A tryptophan set in a loop is the bulkiest residue at this site, which also includes a helix bearing proline, arginine, valine, leucine and tyrosine side chains. The target is an MPN domain-containing protein from Paenibacillus, possibly just one domain of it, and the binder is a helical minibinder of 73 residues. Every structure and binding verdict here comes from computation rather than experiment.

Target sequence: MIRISKQAYREMIAYCIQQQPHEACGFLSGYRGDSSVSDRIDRFIPVSNRSPRPENHFDMDPREVVSVLYQLETSGAILLGIAHSHPQAPPVPSGEDLLTAWHRTATHWIVSLQGSVPLAKVYRYAALDDGTVAWSGIPMIVED

Starting binder: MSRRERGEEEELQRELKKGRKALRKSIERALRKEKEGAPDSIIRKAAVLKLEAVRLLQEGRPAAFWEVLAKVP

Computed backbone of the complex, before any changes:
């Protein structure tokens, strides 16, 4: 289970809507939980999508990625997830999502805008010994 | 927690602190290389490896962190 603040969640969703028809992407940061509480995301940090086909692909600008890592390191926040949107597809990883270099981060958030309301799903990816990527859903809680 | 487990935890925290210092220096070097006009492919490879390195430190795995950091161009 992973927690996200209402503010960070709304900012993520708004950015995903604003970037249509392009896939949006960015980072989710916050603080580690302990034995009593799960990790909590309190910030969404947008990153430019540099894909040459941005309507159904994302590729985070690597210069912006390094800048975000600097911000996190200097502020003491930790990287908890990477988010991207599917403007016209369900909130399920595509085969291409699973092949991207970003699959090695902590959690992956997919925001679908295909339906009448935005729908976000959270996944954990794992690289297997045979080079394939496994994924499983993670429960999410939006809280104040 | 036993005395041995406490000593092992303290050693782990020291190793993670060393790793975070090295990570910060690696990030600062990457920012300088961007200003010097490094090619996009080099910057991308460095960014991907740094993301993995961040994950390994966050998971408490300093030995794997050092292996990944050594691959950064």
């Amino acid at each position: 289970m992973i927690r996200i603040s209402k503010q960070a969640y709304r900012e993520m969703i708004a950015y995903c809507i604003q970037q249509q028809p392009h896939e949006a992407c960015g980072f989710l940061s916050g603080y580690r939980g302990d034995s009593s509480v799960s990790d909590r995301i309190d910030r969404f940090i947008p990153v430019s999508n540099r894909s040459p086909r941005p309507e159904n692909h994302f590729d985070m600008d690597p210069r912006e990625v390094v800048s975000v890592l600097y911000q996190l390191e200097t502020s003491g926040a930790i990287l908890l997830g990477i988010a991207h949107s599917h403007p016209q597809a369900p909130p399920v990883p595509s085969g291409e999502d699973l092949l991207t270099a970003w699959h090695r981060t902590a959690t992956h958030w997919i925001v679908s805008l295909q339906g009448s309301v935005p729908l976000a799903k959270v996944y954990r990816y794992a690289a297997l010994d045979d080079g394939t990527v496994a994924w499983s859903g993670i429960p999410m809680i939006v809280e104040d | 927690m036993s005395r041995r487990e406490r000593g092992e935890e303290e050693e782990l925290q020291r190793e993670l602190k060393k790793g975070r210092k090295a990570l910060r220096k690696s990030i600062e070097r990457a920012l300088r290389k961007e200003k010097e006009g490094a090619p996009d492919s080099i910057i991308r490879k460095a960014a991907v490896l740094k993301l993995e390195a961040v994950r390994l430190l966050q998971e408490g795995r300093p030995a794997a962190f050092w292996e990944v950091l050594a691959k950064v161009p």

All replacements are in the binder. Each design is built on and compared with the working design, the best so far, which is initially the starting binder.

Problem: What does p.Glu34Asp + p.Arg44Met do? Glu34, in the first helix, rests against target Arg63. Arg44, in the second, forms a salt bridge with target Asp59 and leans on target Pro62.

Solution: The design ranks far lower. Asp34 has no steady partner, and Met44 lies against target Pro62 and Trp102 but cannot pair with Asp59. Either the shortened acid or the missing salt bridge could be responsible.

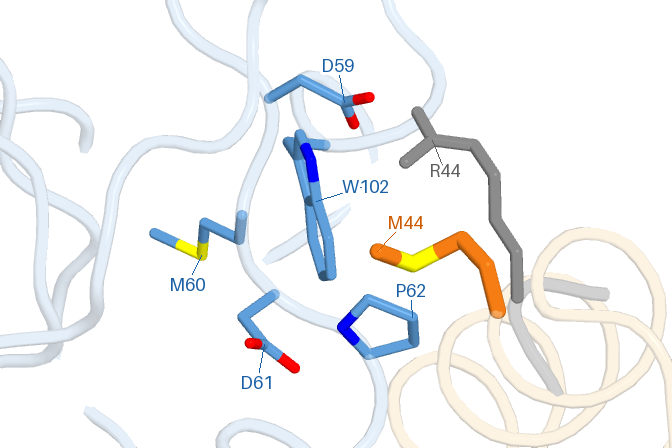
Here p.Arg44Met is shown near target Asp59, Pro62 and Trp102, with the old side chain gray, the new one orange and target residues blue. Each close-up shows one of several predicted models, with close polar atoms joined by dashes; the description keeps to bonds found in a majority of the models.

Problem: Ser26, in the first helix, makes no steady contact with the target. How does p.Ser26Ala fare?

Solution: The modelled interface deteriorates. Ala26 has no lasting contact either, so the contacts leave this result unexplained.

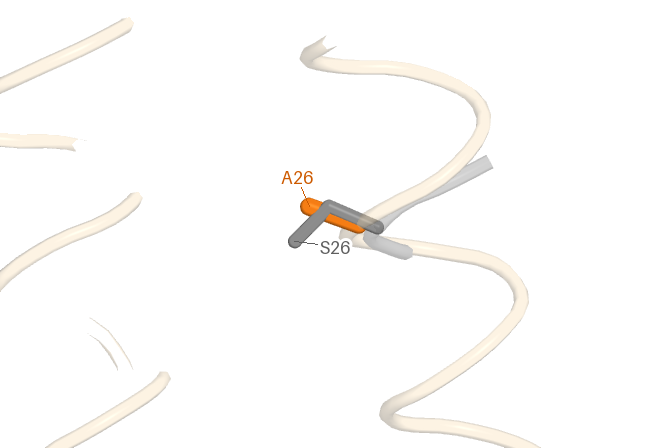
The p.Ser26Ala replacement has no target residue close enough to be drawn.

Problem: Leu31, in the first helix, sits against target Val66 and Tyr70, while Glu34 meets target Arg63 and Arg44 meets target Asp59 and Pro62. What follows from p.Leu31Asp + p.Glu34Tyr + p.Arg44Ile?

Solution: The combination is predicted to weaken binding severely, and the binder can no longer be placed reliably. A charge facing a hydrophobic patch and the removal of a salt bridge are both plausible causes.

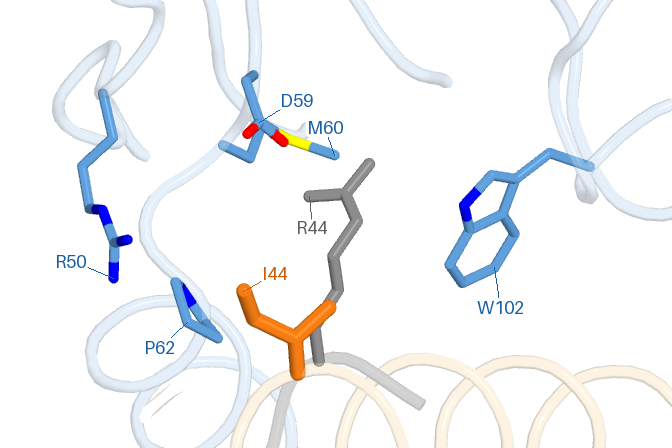
The p.Arg44Ile replacement appears with target Asp59, Pro62 and Trp102.

Problem: Leu23, in the first helix, only grazes target Glu73. What is the effect of p.Leu23Val?

Solution: It ranks much lower. Val23 makes no steady target contact, but so faint a loss hardly explains the drop. Valine's poorer fit to a helix may contribute.

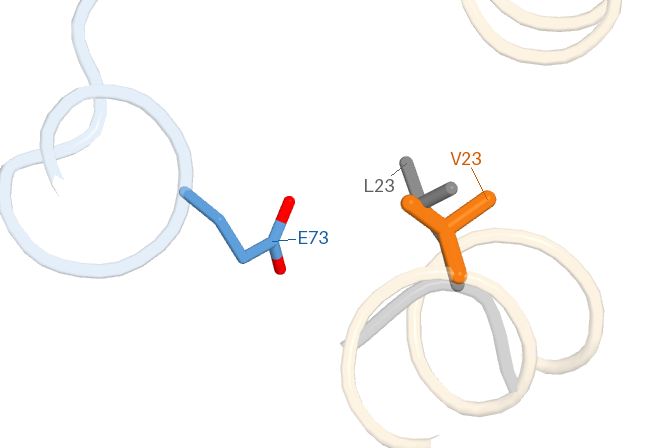
The p.Leu23Val replacement is drawn beside target Glu73.

Problem: How does p.Glu34Asp + p.Ala47Val + p.Glu52Ile compare? Glu34 touches target Arg63. In the second helix, Ala47 nestles against target Pro62 and Val65, and Glu52 forms a salt bridge with target Arg104.

Solution: The modelled interface deteriorates sharply. Asp34 pairs with target Arg63 and Val47 keeps the alanine's partners, but Ile52 leaves the target and binder Ile43 loses Arg63. Crowding at position 47 or the lost Arg104 pairing may outweigh the gains.

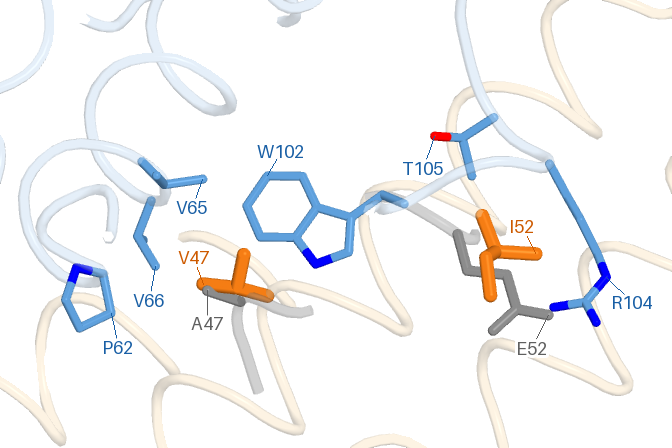
The p.Ala47Val + p.Glu52Ile pair is shown with target Pro62, Val65, Trp102 and Arg104.

Problem: Arg55, in the second helix, hydrogen-bonds to the backbone of target Arg104 and touches target Thr105. Gln13 and Ala70, in the first and third helices, have no steady target contacts. Where does p.Gln13Arg + p.Arg55Leu + p.Ala70Gly rank?

Solution: It ranks higher and becomes the working design. Leu55 settles against target Leu79 and Ala106. Binder Leu51 and Gln58 also reach Leu79, and binder Val54 meets target Leu69, although Leu51 loses target Val65. Better hydrophobic packing is a likely reason, but Arg13 and Gly70, still away from the target, could help indirectly.

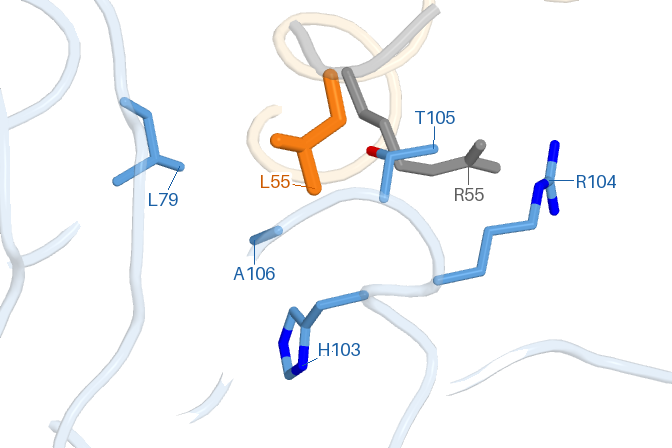
The p.Arg55Leu replacement is seen among target Leu79, Arg104, Thr105 and Ala106.

Problem: Gln58, in the second helix, has backbone-mediated hydrogen bonds with target Arg32 and Leu79 and lies against target Ile78 and Leu79. What happens with p.Gln58Phe?

Solution: It is predicted to diminish binding greatly, and no dependable bound arrangement emerges. A phenyl ring cannot replace the amide's hydrogen bonding and may be too bulky beside the target backbone.

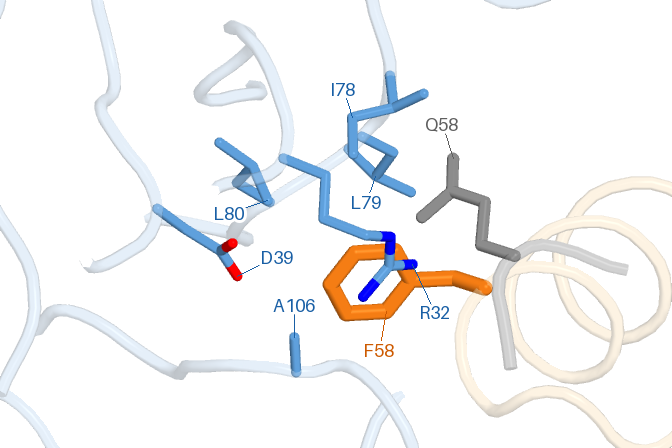
The p.Gln58Phe replacement is shown near target Arg32, Ile78 and Leu79.

Problem: With Ala47 against target Pro62 and Val65, what does p.Ala47Val do alone?

Solution: This design ranks lower. Val47 keeps both partners and binder Ala30 reaches target Val66, but binder Val54 loses target Leu69. The branched side chain probably nudges the helix away from a close fit.

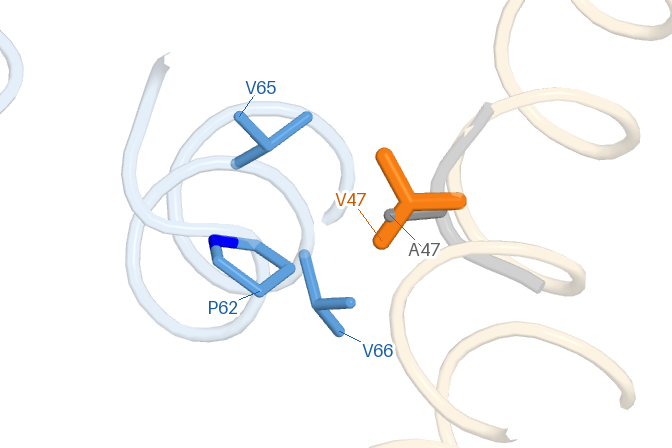
The p.Ala47Val replacement faces target Pro62, Val65 and Val66.

Problem: Ile27, in the first helix, contacts target Leu69 and Tyr70. Ile43, in the second, contacts target Pro62 and Arg63. What comes of p.Ile27Asp + p.Ile43Arg?

Solution: The pair is predicted to weaken binding drastically, leaving the binder's position uncertain. Aspartate would put a charge against nonpolar side chains, and arginine would face the like-charged target Arg63. Either could be enough.

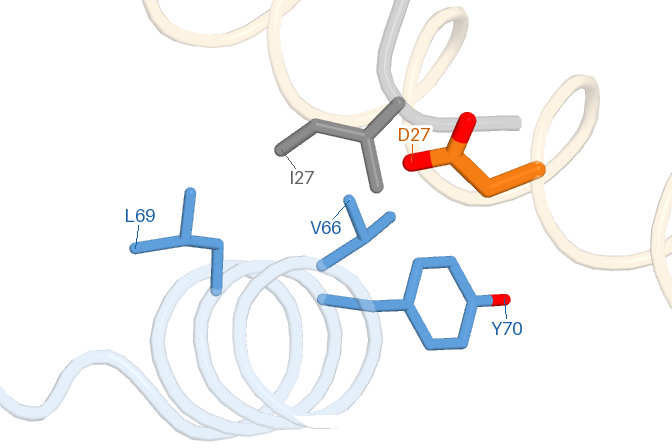
The p.Ile27Asp variant is laid onto the earlier design's pose beside target Val66, Leu69 and Tyr70.

Problem: Glu28, in the first helix, lies against target Tyr70. How does p.Glu28Leu turn out?

Solution: The modelled interface deteriorates, even though Leu28 still touches the tyrosine. The contacts give no clear cause, though a polar side chain may better suit a ring that carries a hydroxyl.

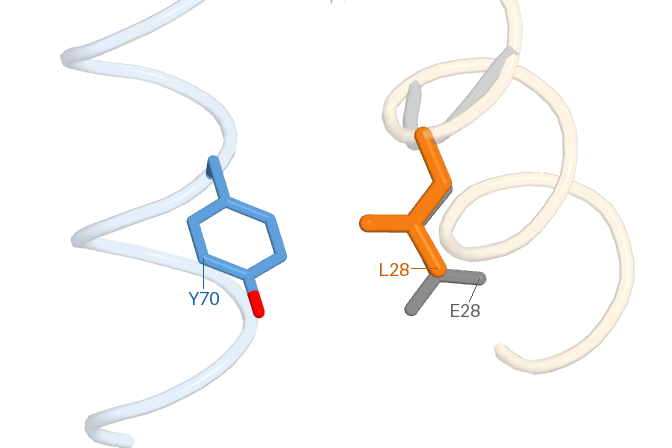
The p.Glu28Leu replacement is drawn with target Tyr70.

Problem: Glu34 touches target Arg63, Ala47 touches target Pro62 and Val65, and Val54, in the second helix, touches target Leu69. What does p.Glu34Ile + p.Ala47Gly + p.Val54Ile do?

Solution: The ranking is essentially unchanged, and the working design stays. Ile34 adds target Val66, Ile54 keeps Leu69, and Gly47 gives up the alanine's packing. Other binder residues shift, with Ala30 gaining target Val66 and Glu28 losing target Tyr70. Gains and losses may cancel.

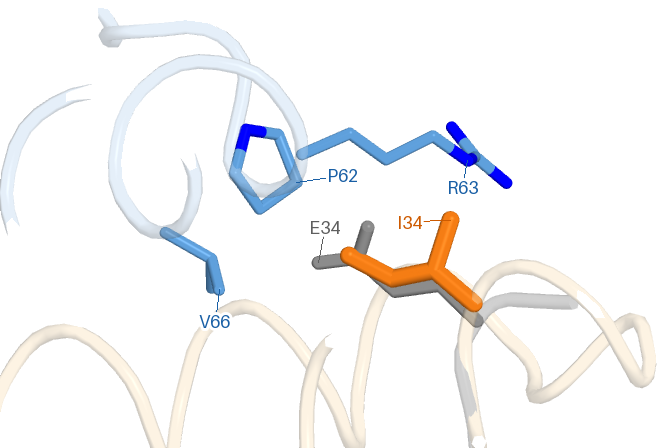
The p.Glu34Ile replacement appears with target Pro62, Arg63 and Val66.

Problem: Arg44 pairs with target Asp59 and leans on target Pro62. What is the result of p.Arg44Leu by itself?

Solution: The design ranks far lower, with no trustworthy placement on the target. Leucine cannot form the salt bridge. Methionine and isoleucine here also belonged to much poorer designs, which suggests that nonpolar packing cannot stand in for the charge.

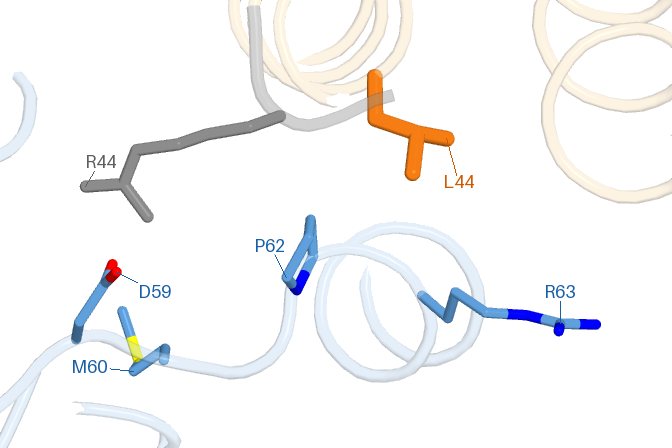
The p.Arg44Leu replacement is shown beside target Asp59, Pro62 and Arg63.

Problem: Leu56, in the second helix, just brushes target Arg104. How does p.Leu56Glu fare?

Solution: It is predicted to diminish binding steeply, and the binder finds no convincing position. The faint original contact does not explain this. Leucine may support the binder's own fold, a role that glutamate would fill poorly even with an arginine nearby.

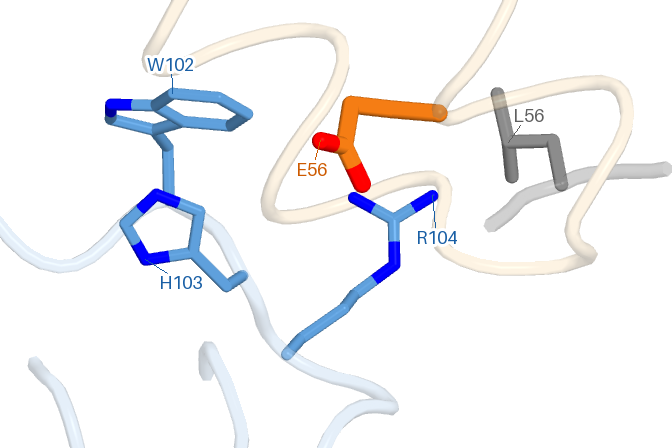
The p.Leu56Glu variant is laid onto the earlier design's pose near target Trp102, His103 and Arg104.

Problem: Ile27 rests on target Leu69 and Tyr70. Where does p.Ile27Thr rank?

Solution: It ranks about level and is not carried forward. Thr27 keeps Tyr70 but loses Leu69, and binder Arg24 stops packing against target Glu73. The position apparently tolerates a smaller, uncharged side chain.

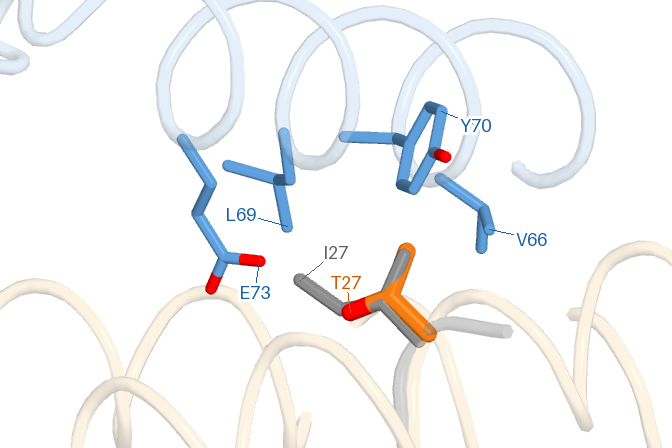
The p.Ile27Thr replacement is seen with target Leu69, Tyr70 and Glu73.

Problem: Glu34 has target Arg63 as its packing partner. What does p.Glu34Met do?

Solution: It is predicted to strengthen binding and joins the working design. Met34 spans target Arg63 and Val66, binder Ala30 also meets Val66, and the binder's loop residue Ala38 regains a backbone hydrogen bond to Arg63. A flexible nonpolar chain probably suits both the valine and the arginine's hydrocarbon stem. Isoleucine reached the same residues, but its companion replacements may have masked a benefit.

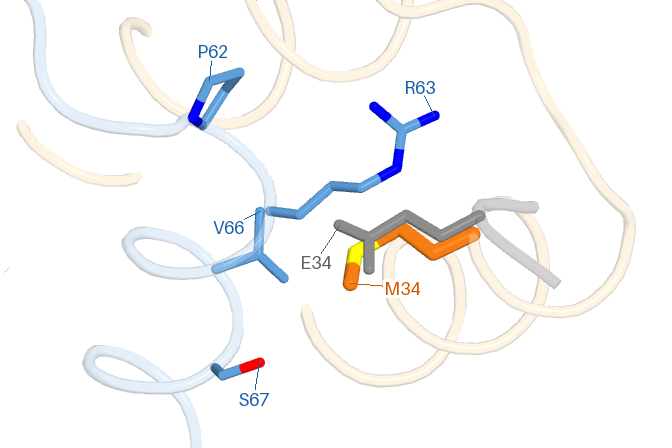
The p.Glu34Met replacement is drawn with target Pro62, Arg63, Val66 and Ser67.

Problem: Ile27 contacts target Leu69 and Tyr70, Glu28 contacts Tyr70, and Gln58 engages target Arg32, Ile78 and Leu79. How does p.Ile27Val + p.Glu28Met + p.Gln58Asn compare?

Solution: The combination ranks lower. Val27 and Met28 keep the same partners. Asn58 retains the hydrogen bonds but loses the packing against Ile78 and Leu79, and binder Arg24 loses its salt bridge with target Glu73. The shorter amide may cost something, as may another nonpolar residue at position 28.

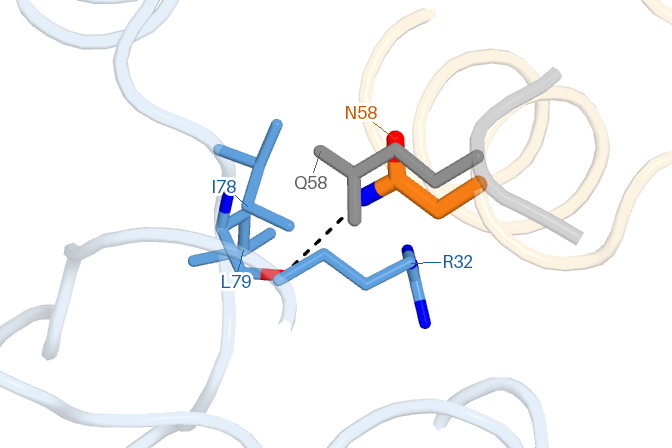
The p.Gln58Asn replacement is shown with target Arg32, Ile78 and Leu79.

Problem: What follows from p.Leu31Thr + p.Asp40Gln + p.Glu52Asn? Leu31 sits on target Val66 and Tyr70. Asp40, in the second helix, forms salt bridges with target Arg50 and Arg63, and Glu52 now touches target His103.

Solution: The modelled interface deteriorates badly. Thr31 hardly reaches Val66, Gln40 only skims the arginines and target Pro62, and binder Glu28 loses Tyr70. Asn52 adds target Trp102, but that probably cannot offset the lost hydrophobic cover and charge pairing.

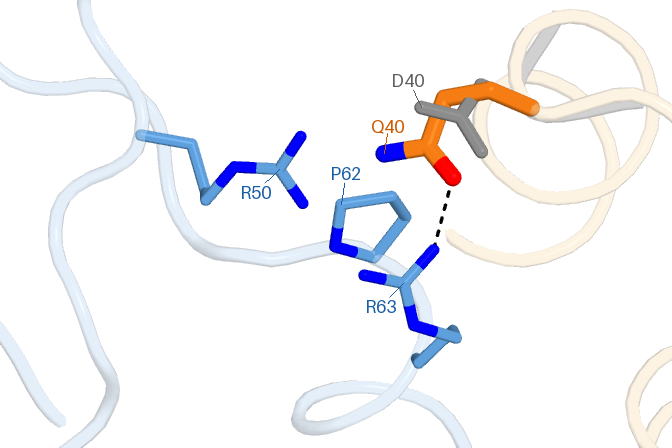
The p.Asp40Gln replacement appears near target Arg50, Pro62 and Arg63.

Problem: Ile27 lies against target Leu69 and Tyr70, and Val48, in the second helix, against target Trp102. What is the effect of p.Ile27Leu + p.Val48Ala?

Solution: The pair is predicted to boost binding, and both replacements enter the working design. Leu27 keeps its partners, Ala48 only brushes Trp102, and binder Glu28 gains a hydrogen bond to Tyr70. Both new residues favor helices more than the old ones and may ease the fit, though their contributions cannot be separated.

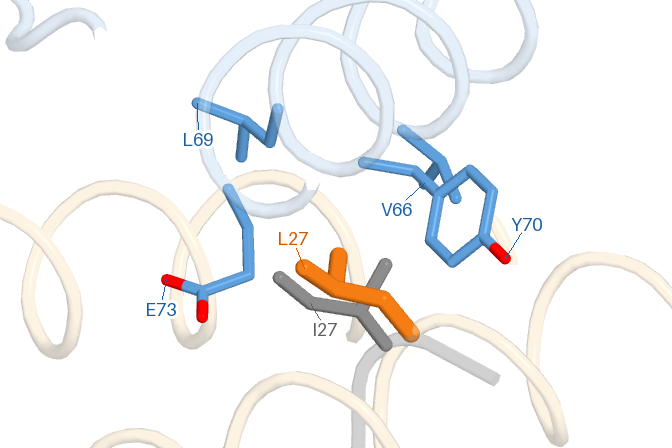
The p.Ile27Leu replacement is seen beside target Val66, Leu69 and Tyr70.

Problem: Leu27 touches target Leu69 and Tyr70, Ala38 hydrogen-bonds through its backbone to target Arg63, and Ala47 touches target Pro62 and Val65. What does p.Leu27Val + p.Ala38Met + p.Ala47Gly do?

Solution: It ranks much lower. Val27 and Met38 preserve their contacts, but Gly47 makes only glancing ones, and binder Glu28 loses its hydrogen bond to Tyr70. Looser packing is a possible cause, although Gly47 also occurred in a design that held level and cannot be blamed alone.

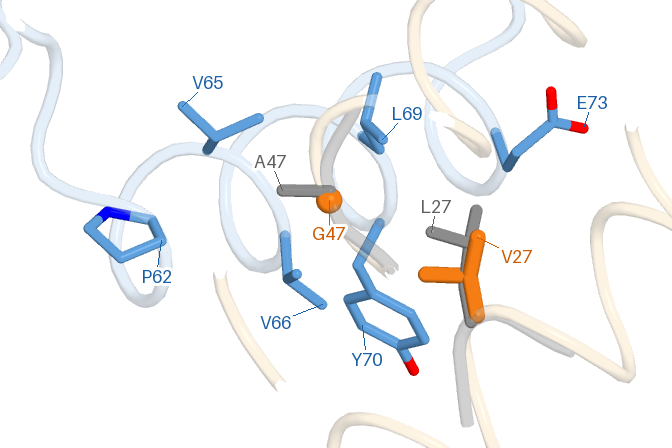
The p.Leu27Val + p.Ala47Gly replacements are shown with target Pro62, Val65, Leu69 and Tyr70.

The best design overall carries p.Gln13Arg + p.Ile27Leu + p.Glu34Met + p.Val48Ala + p.Arg55Leu + p.Ala70Gly. It ranks far higher than the starting binder, and its interface is predicted with confidence.

Final binder: MSRRERGEEEELRRELKKGRKALRKSLERALRKMKEGAPDSIIRKAAALKLEAVLLLQEGRPAAFWEVLGKVP

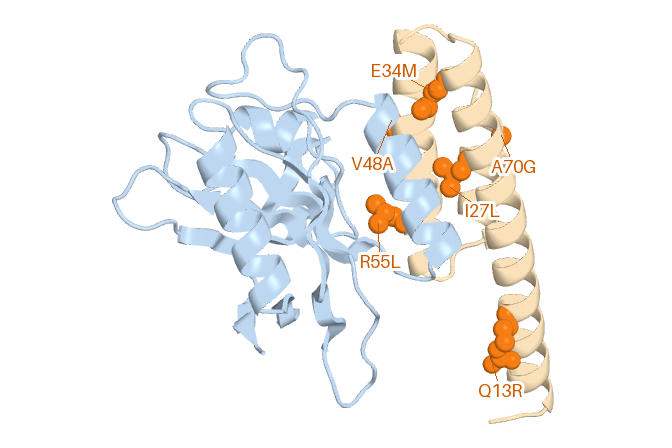
The whole final complex has the target in pale blue, the binder in pale orange and the side chains that differ from the start as orange spheres.

The predictions favor a binder that covers the target's helical face with nonpolar side chains. Binder Leu27 and Leu31 cover target Val66, Leu69 and Tyr70, and Met34 spans target Arg63 and Val66. From the second helix, Ile43 and a small Ala47 fit around target Pro62, while Leu51, Val54 and Leu55 extend the packing across target Leu69, Trp102 and Leu79.

Around that core, the predictions favor matched polar partners: binder Arg44 for target Asp59, Asp40 for target Arg63, Arg24 for target Glu73, Glu28 for target Tyr70, and Gln58 for target Arg32 and Leu79. Single replacements argue against leucine at binder positions 28 and 44, valine at 47 and phenylalanine at 58. Combined ones suggest avoiding charges at 27, 31 and 43. Binder Leu23, Ser26 and Leu56 also seem best kept, despite having little or no contact with the target.